# Minibinder design against an Amycolatopsis glyoxalase

The target was a glyoxalase from Amycolatopsis.

Target sequence: MFLNSLDHYNIETDNLGSTVSFYRDVLGMTLGDRPALEVKGAWLCIAGHAVVHVNEVGENRVARTGPIDHVAFEAQDFEGLCRRLDELRIPYDTVDSRPRLPLRQVYVFDPNLIRLELNFRGD

Starting binder sequence: NALEEFLENMKAYMKTMARELKAAKREGASPAAIRRLRRKYRRMIKTLLKWLKKVLEEEEEEEQ

Structure prediction before any mutation:
């Protein structure tokens, strides 16, 4: 076995503040201890691991995800997350696969139009 | 109010879509890449319109 786990994904953005605010304040991630790098940026952590890396770039260098349709997270507290998105007036879609599968999903776009899938398993 | 907050979010998403499409065209993105962007935008716009309708209906209910 050569691979152990998915480590992180990287975002290049011309709007560092909005990106950090979304992952920290809407999704509940925490800021990580990012080493000093030439590019301004931030690391966003789940349980102490920096799963999202953000680098600030100029407007003309904003990256696209290409053939990657979305990124998915395991999540908890479906009703709480939906309530927060409602309060912030952030548009999202839900899919409820119950009772066929013990799965509910939230789809939301971050400020960079990265499509996020939040998977809520087991109730 | 709720409508104003939603419209600000919608405006931000639409602005980002426009900048992304402009950048893709400037860089000579392939037809396949452009089709992927249009699919993403169609999905996003559908969600935005659904939410606009929901927010407007909520305001009508509050006025009654």
């Amino acid at each position: 076995m050569f691979l152990n786990s998915l480590d992180h994904y990287n975002i290049e953005t011309d709007n560092l503040g909005s990106t950090v605010s979304f992952y920290r304040d809407v999704l509940g991630m925490t800021l990580g201890d990012r080493p000093a790098l030439e590019v301004k940026g931030a690391w966003l952590c789940i349980a102490g691991h920096a799963v999202v890396h953000v680098n600030e770039v100029g407007e003309n260098r904003v990256a696209r995800t290409g053939p990657i349709d979305h990124v998915a997270f395991e999540a908890q507290d479906f009703e709480g997350l939906c309530r927060r998105l409602d309060e912030l007036r952030i548009p999202y879609d839900t899919v409820d696969s119950r009772p066929r599968l013990p799965l509910r999903q939230v789809y939301v776009f971050d400020p960079n139009l990265i499509r996020l899938e939040l998977n809520f398993r087991g109730d | 109010n709720a409508l104003e907050e939603f419209l600000e979010n919608m405006k931000a998403y639409m602005k980002t879509m426009a900048r992304e499409l402009k950048a893709a065209k400037r860089e000579g993105a392939s037809p396949a890449a452009i089709r992927r962007l249009r699919r993403k935008y169609r999905r996003m716009i559908k969600t935005l319109l659904k939410w606009l309708k929901k927010v407007l209906e909520e305001e009508e209910e509050e006025e009654q």

All structures and outcomes here were computed, not measured, and may not reflect real binding.

Trial 1. Binder Glu5, against target Arg89, went to Gln, and Arg43, paired with target Asp69 but close to Arg115, went to Ile. Versus the starting design, the variant was predicted to bind better and became the current lead. Gln5 hydrogen-bonded to the target's Leu88 backbone, and Ile43 packed on Phe109 and Arg115. The new bond, the packing or relief of charge repulsion may have helped.

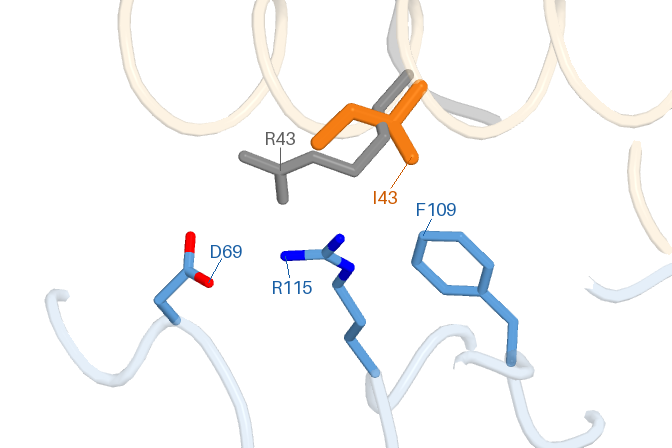
Arg43 to Ile near target Asp69, Phe109 and Arg115, with the old side chain gray, the new one orange and target residues blue. The close-ups each come from a single predicted structure, whose polar contacts are dashed; some don't hold up in repeat predictions, and the text doesn't count them.

Trial 2. Binder Phe6, resting on target Pro91, went to Tyr. Predicted recognition of the target was poorer than in the current lead. Tyr6 still touched Pro91, so the contacts offered no explanation.

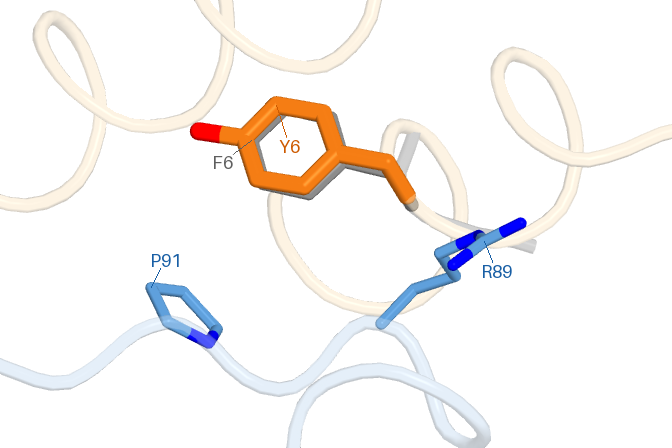
Phe6 to Tyr, beside target Arg89 and Pro91.

Trial 3. Binder Arg39, salt-bridged to target Asp69 and near Arg115, went to Asn. The computed effect on binding was about neutral, and the current lead stayed. Asn39 made no stable contact; losing both an attraction and a repulsion may have evened out.

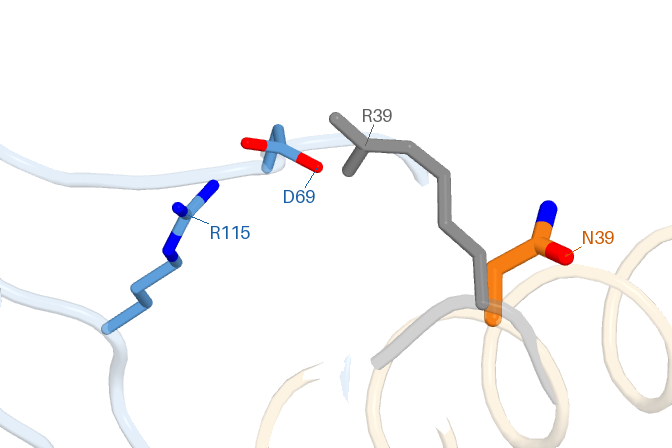
Arg39 to Asn, with target Asp69 and Arg115.

Trial 4. Binder Arg36 went to Leu and Lys40 to Ile; they had hydrogen-bonded to the target backbone at Gly66 and Leu113, respectively. The replacements left the modelled hold looser than the current lead's. Leu36 touched Pro67 and Ile40 touched Phe109, but hydrocarbon side chains cannot supply hydrogen bonds, a likely cost.

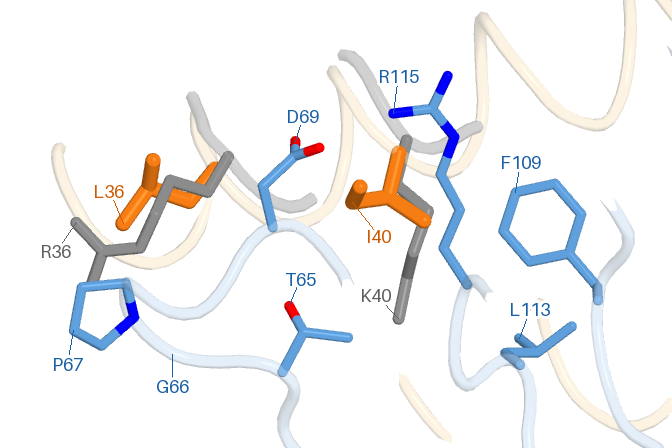
Arg36 to Leu and Lys40 to Ile, near target Gly66, Pro67, Phe109 and Leu113.

Trial 5. Binder Ala2, on target Arg89, went to Pro; Thr16, on Asn112 and Leu113, to Val; Met44, on Phe109 and Leu113, to Leu; and Trp51, spanning Asp86, Arg89, Pro91 and Tyr92, to Asn. The set appeared to boost predicted binding and was carried forward. Asn51 covered less surface but kept tryptophan's hydrogen bond to the Tyr92 backbone. The others kept their partners, and binder Phe6 gained Arg89. No single replacement could be credited.

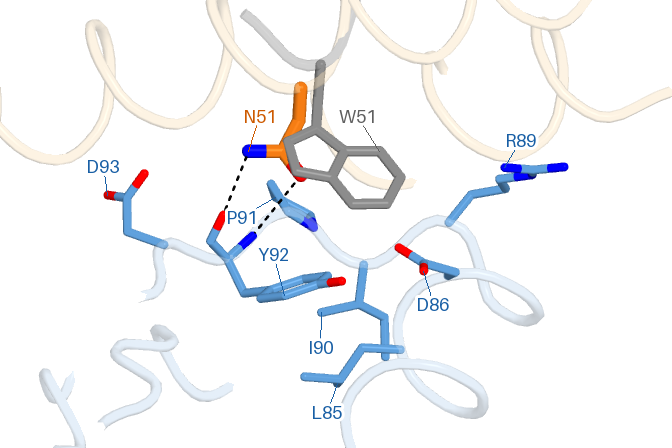
Trp51 to Asn, near target Asp86, Arg89, Pro91 and Tyr92.

Trial 6. In the binder's first helix, Gln5, bonded to target Leu88, went to Val; Arg19, paired with Asp14, to Gln; and Glu20 and Glu27, both contacting Arg64, to Asp and Ile. With these introduced, the design became a weaker predicted binder than the current lead. Asp20 formed a salt bridge with Arg64, which apparently did not offset the polar bonds lost at the other positions.

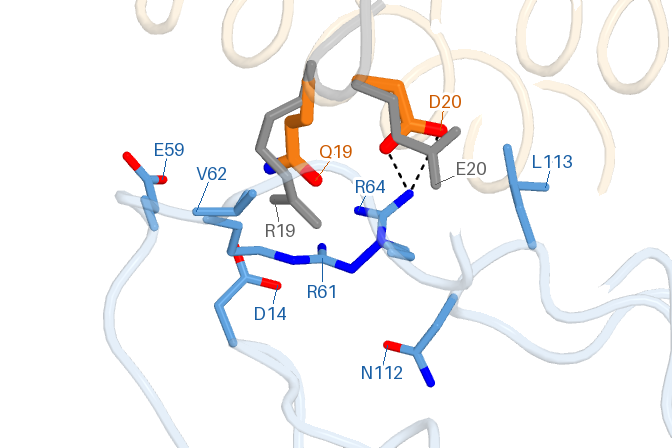
Arg19 to Gln and Glu20 to Asp, with target Asp14, Glu59 and Arg64.

Trial 7. Binder Ala24, grazing target Arg64, went to Gly; Leu37, without a stable partner, to Ala; Asn51, bonded to Tyr92, to Val; and Glu58, paired with Arg89, to Tyr. Versus the current lead, the variant was predicted to bind far worse. The Tyr92 bond and Arg89 salt bridge vanished, as did Gln5's hydrogen bond and Phe6's packing. The whole region around target Arg89 seemed to have loosened.

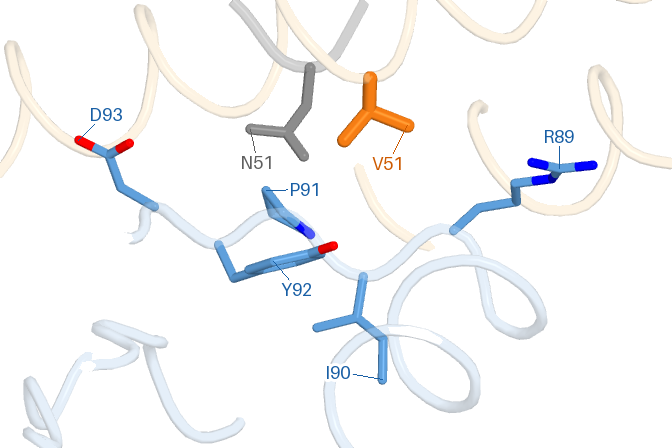
Asn51 to Val, beside target Arg89, Pro91 and Tyr92.

Trial 8. Binder Ile43, packed on target Phe109 and Arg115, went to Glu. Modelled recognition was poorer than in the current lead. Glu43 found no lasting partner, even with Arg115 nearby, suggesting that this site rewards nonpolar packing over an opposite charge.

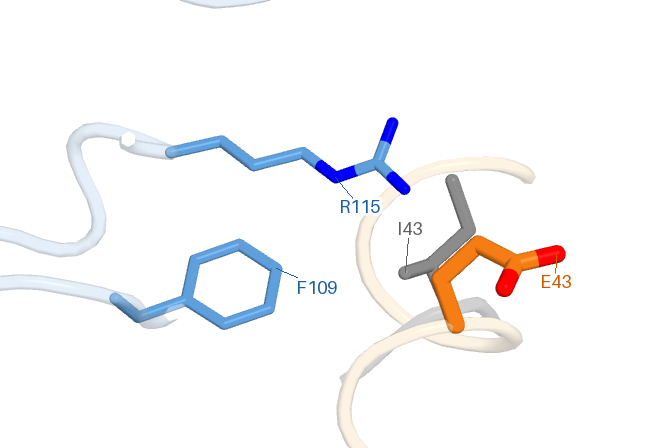
Ile43 to Glu, with target Phe109 and Arg115.

Trial 9. Binder Asn9, hydrogen-bonded to the target backbone at Leu88 and Arg89, went to Asp, and Ile43, on Phe109 and Arg115, to Thr. The computed effect was a large reduction in binding relative to the current lead. The binder could not be placed reliably. Aspartate cannot donate hydrogen bonds to backbone carbonyls, and threonine offers less nonpolar surface; either could have mattered.

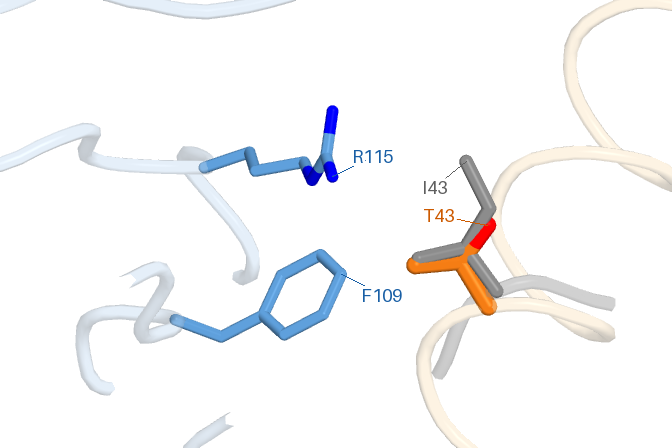
Ile43 to Thr, with target Phe109 and Arg115.

Trial 10. Binder Phe6, on target Arg89 and Pro91, went to Tyr; Arg19, paired with Asp14, to Asn; Leu37, without steady contact, to Thr; and Leu44, on Phe109 and Leu113, to Ala. This left the predicted hold much looser than the current lead's. Asn19 lost the salt bridge and Ala44 fell short of Leu113, probably compounding the penalty seen with Tyr6 alone.

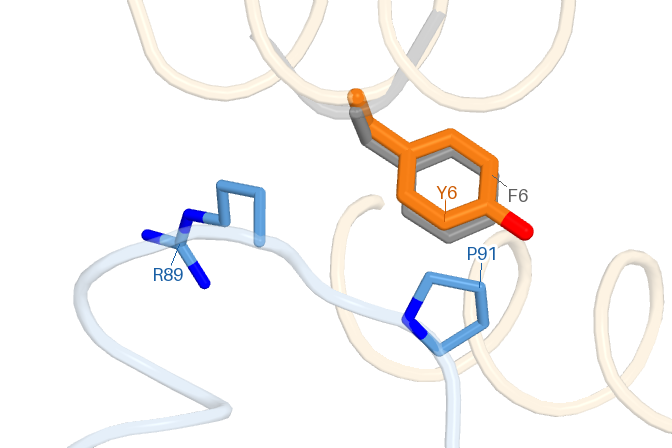
Phe6 to Tyr, against target Arg89 and Pro91.

Trial 11. Binder Lys40, lying on target Phe109 and bonded to the Leu113 backbone, went to Arg. In the model, this appeared to compromise binding relative to the current lead. Arg40 kept those contacts and added packing on Thr65 and a bond to the Ile68 backbone. The extra contacts left the decline unexplained.

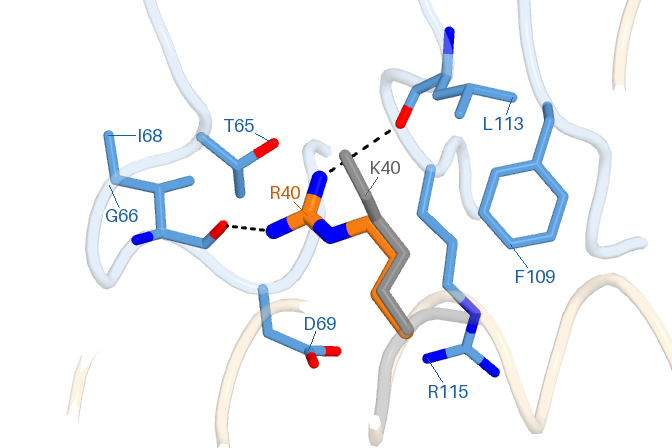
Lys40 to Arg, among target Thr65, Ile68, Phe109 and Leu113.

Trial 12. Binder Pro2, against target Arg89, went to Met. The design became a far weaker predicted binder than the current lead, with no dependable placement on the target. Proline may have steadied the start of the first helix, though the contacts did not account for so large a drop.

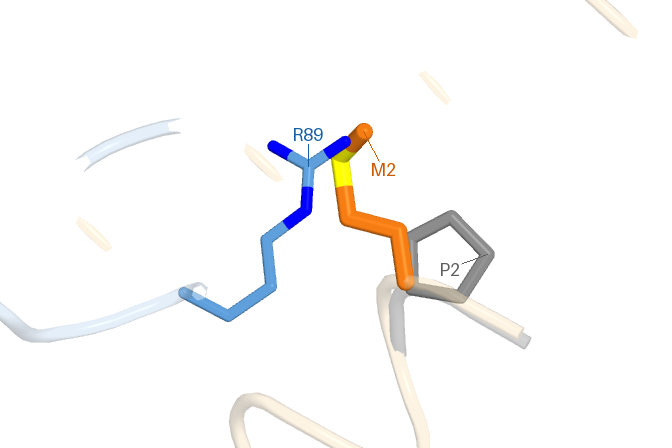
Pro2 to Met near target Arg89, with the variant overlaid on the earlier design's pose.

Trial 13. In the binder's second helix, Leu37, without a stable partner, went to Phe; Arg39, paired with target Asp69, to His; Lys40, on Phe109 and Leu113, to Ser; and Leu48, on Pro91, to Ala. Versus the current lead, the variant was predicted to bind far worse. Phe37 and Ser40 reached Arg64, but Ser40 lost lysine's partners and Ala48 only grazed Pro91. Those losses seemed likelier causes than His39, given trial 3.

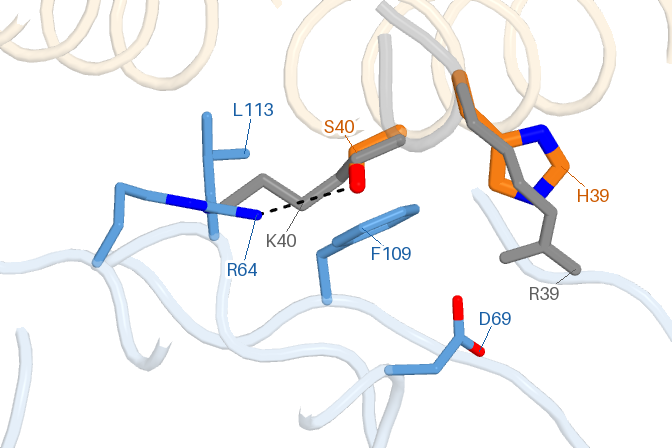
Lys40 to Ser and Arg39 to His, near target Arg64, Asp69, Phe109 and Leu113.

Trial 14. Binder Val16, on target Asn112 and Leu113, went to Met, and Arg39, paired with Asp69, to Lys. Predicted recognition was about equal to that of the current lead, which was retained. Met16 kept the packing and Lys39 the salt bridge, consistent with like-for-like replacements.

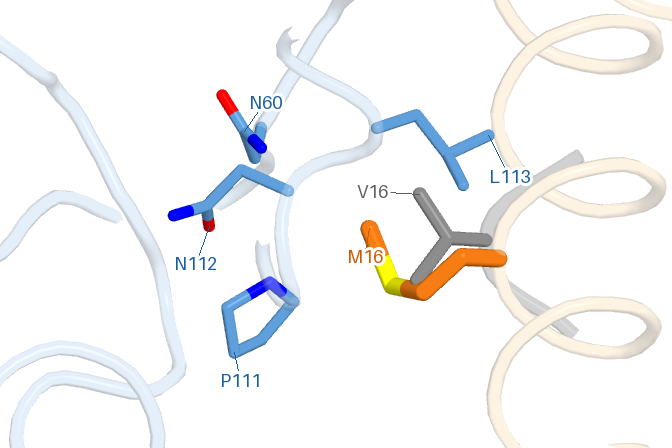
Val16 to Met, beside target Asn112 and Leu113.

Trial 15. Binder Thr47, packed on target Pro91, Tyr92 and Asp93 and hydrogen-bonded to Asp93, went to Ile. The computed effect on binding was an improvement, and this became the current lead. Ile47 gave up the bond but kept the packing partners. Its larger nonpolar side chain probably covered this surface better.

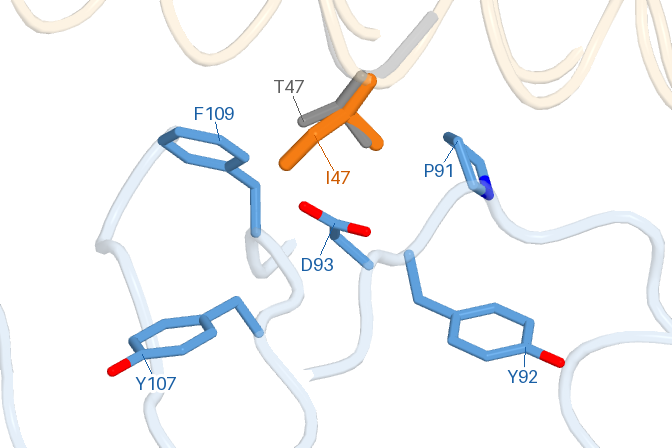
Thr47 to Ile, against target Pro91, Tyr92 and Asp93.

Trial 16. Binder Pro2, on target Arg89, went to Glu; Phe6, on Arg89 and Pro91, to Trp; Glu20, on Arg64 and Leu113, to Leu; and Asn51, bonded to Tyr92, to Val. The set left the modelled hold much looser than the current lead's. Glu2 gained a salt bridge with Arg89, but Trp6 left Pro91, Leu20 left Arg64, and the hydrogen bonds from positions 5 and 51 disappeared. Those losses presumably dominated.

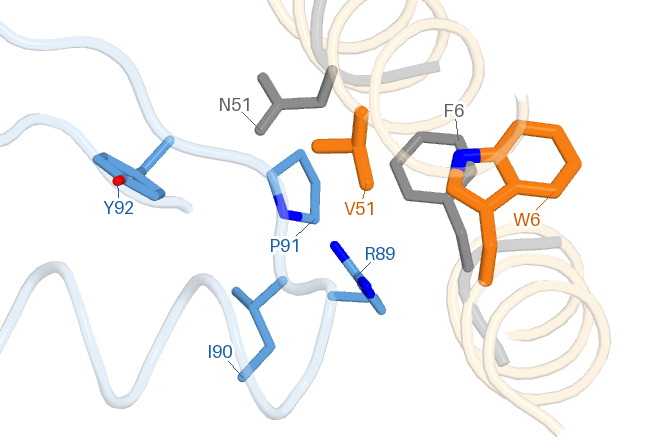
Asn51 to Val and Phe6 to Trp, around target Arg89, Pro91 and Tyr92.

Trial 17. Binder Gln5, bonded to the target's Leu88 backbone, reverted to Glu, and Glu20, on Arg64 and Leu113, went to Ile. The pair appeared to compromise predicted binding relative to the current lead. Glu5, lacking glutamine's amide donor, lost the hydrogen bond, and Ile20 touched only Leu113. Either could have been responsible.

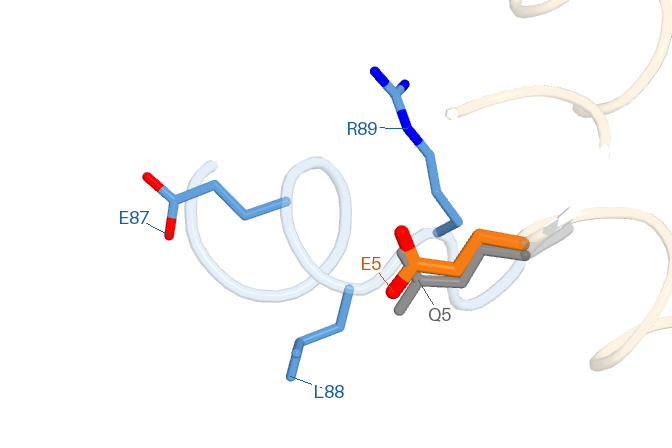
Gln5 to Glu, beside target Leu88 and Arg89.

Trial 18. Binder Met17, brushing target Leu113, went to Lys, and Leu44, on Phe109 and Leu113, to Pro. The design became a far weaker predicted binder than the current lead and had no reliable pose. Proline probably disrupted the second helix, and lysine may have been unwelcome beside a nonpolar patch.

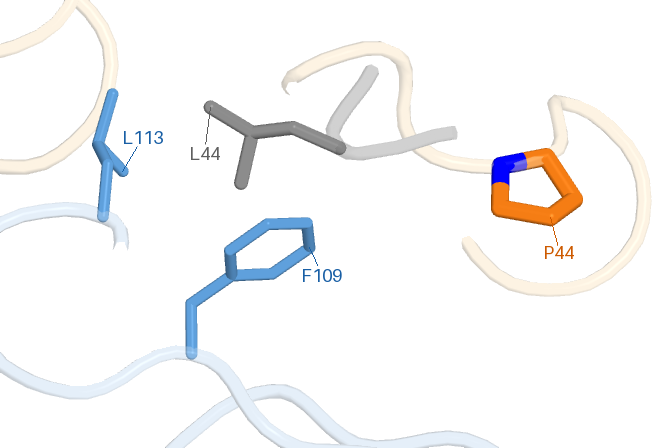
Leu44 to Pro near target Phe109 and Leu113, with the variant overlaid on the earlier design's pose.

Trial 19. Binder Phe6, on target Arg89 and Pro91, went to Arg, and Arg26, without steady target contact, to Gln. Versus the current lead, the variant was predicted to bind far worse. Arg6 left Pro91 and sat near Arg89, while Gln5's hydrogen bond and Glu58's salt bridge were lost. Charge repulsion and lost packing were the likely causes.

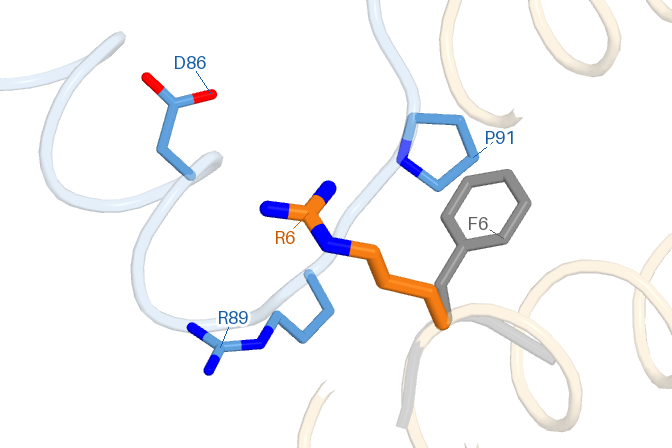
Phe6 to Arg, near target Asp86, Arg89 and Pro91.

The best design came from trial 15 and carried Pro2, Gln5, Val16, Ile43, Leu44, Ile47 and Asn51. It was predicted to bind far better than the start, with a confidently modelled interface.

Final binder sequence: NPLEQFLENMKAYMKVMARELKAAKREGASPAAIRRLRRKYRILIKILLKNLKKVLEEEEEEEQ

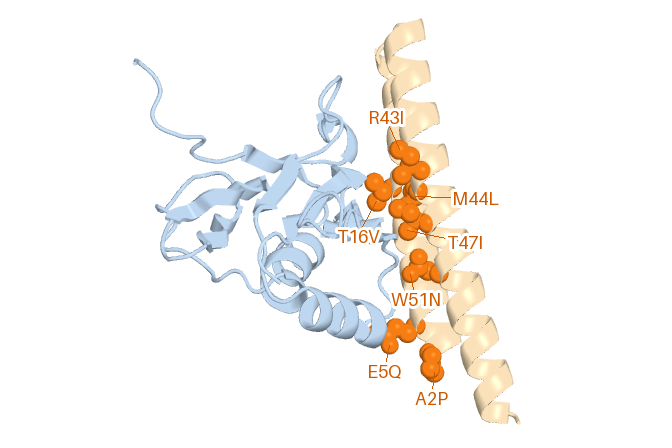
The final complex, with the target pale blue, the binder pale orange and side chains differing from the start as orange spheres.

The predictions favored nonpolar coverage of target Pro91, Phe109 and Leu113 by binder Phe6, Tyr13, Ile43, Leu44, Ile47 and Leu48, although Tyr13 was never varied. Around this patch, they favored side chains that hydrogen-bond to the target backbone: Gln5 and Asn9 at Leu88 and Arg89, Arg36 at Gly66, Lys40 at Leu113 and Asn51 at Tyr92. Most of that evidence came from combined replacements, as did the support for salt bridges from binder Arg19, Glu27 and Glu58. Positions 16 and 39 tolerated some change.

Taken singly, Met at 2, Tyr at 6, Arg at 40 and Glu at 43 were each disfavored. The predictions also argued against shrinking the nonpolar side chains, removing hydrogen-bond donors, placing positive charge beside target Arg89, or putting proline in the middle of a helix.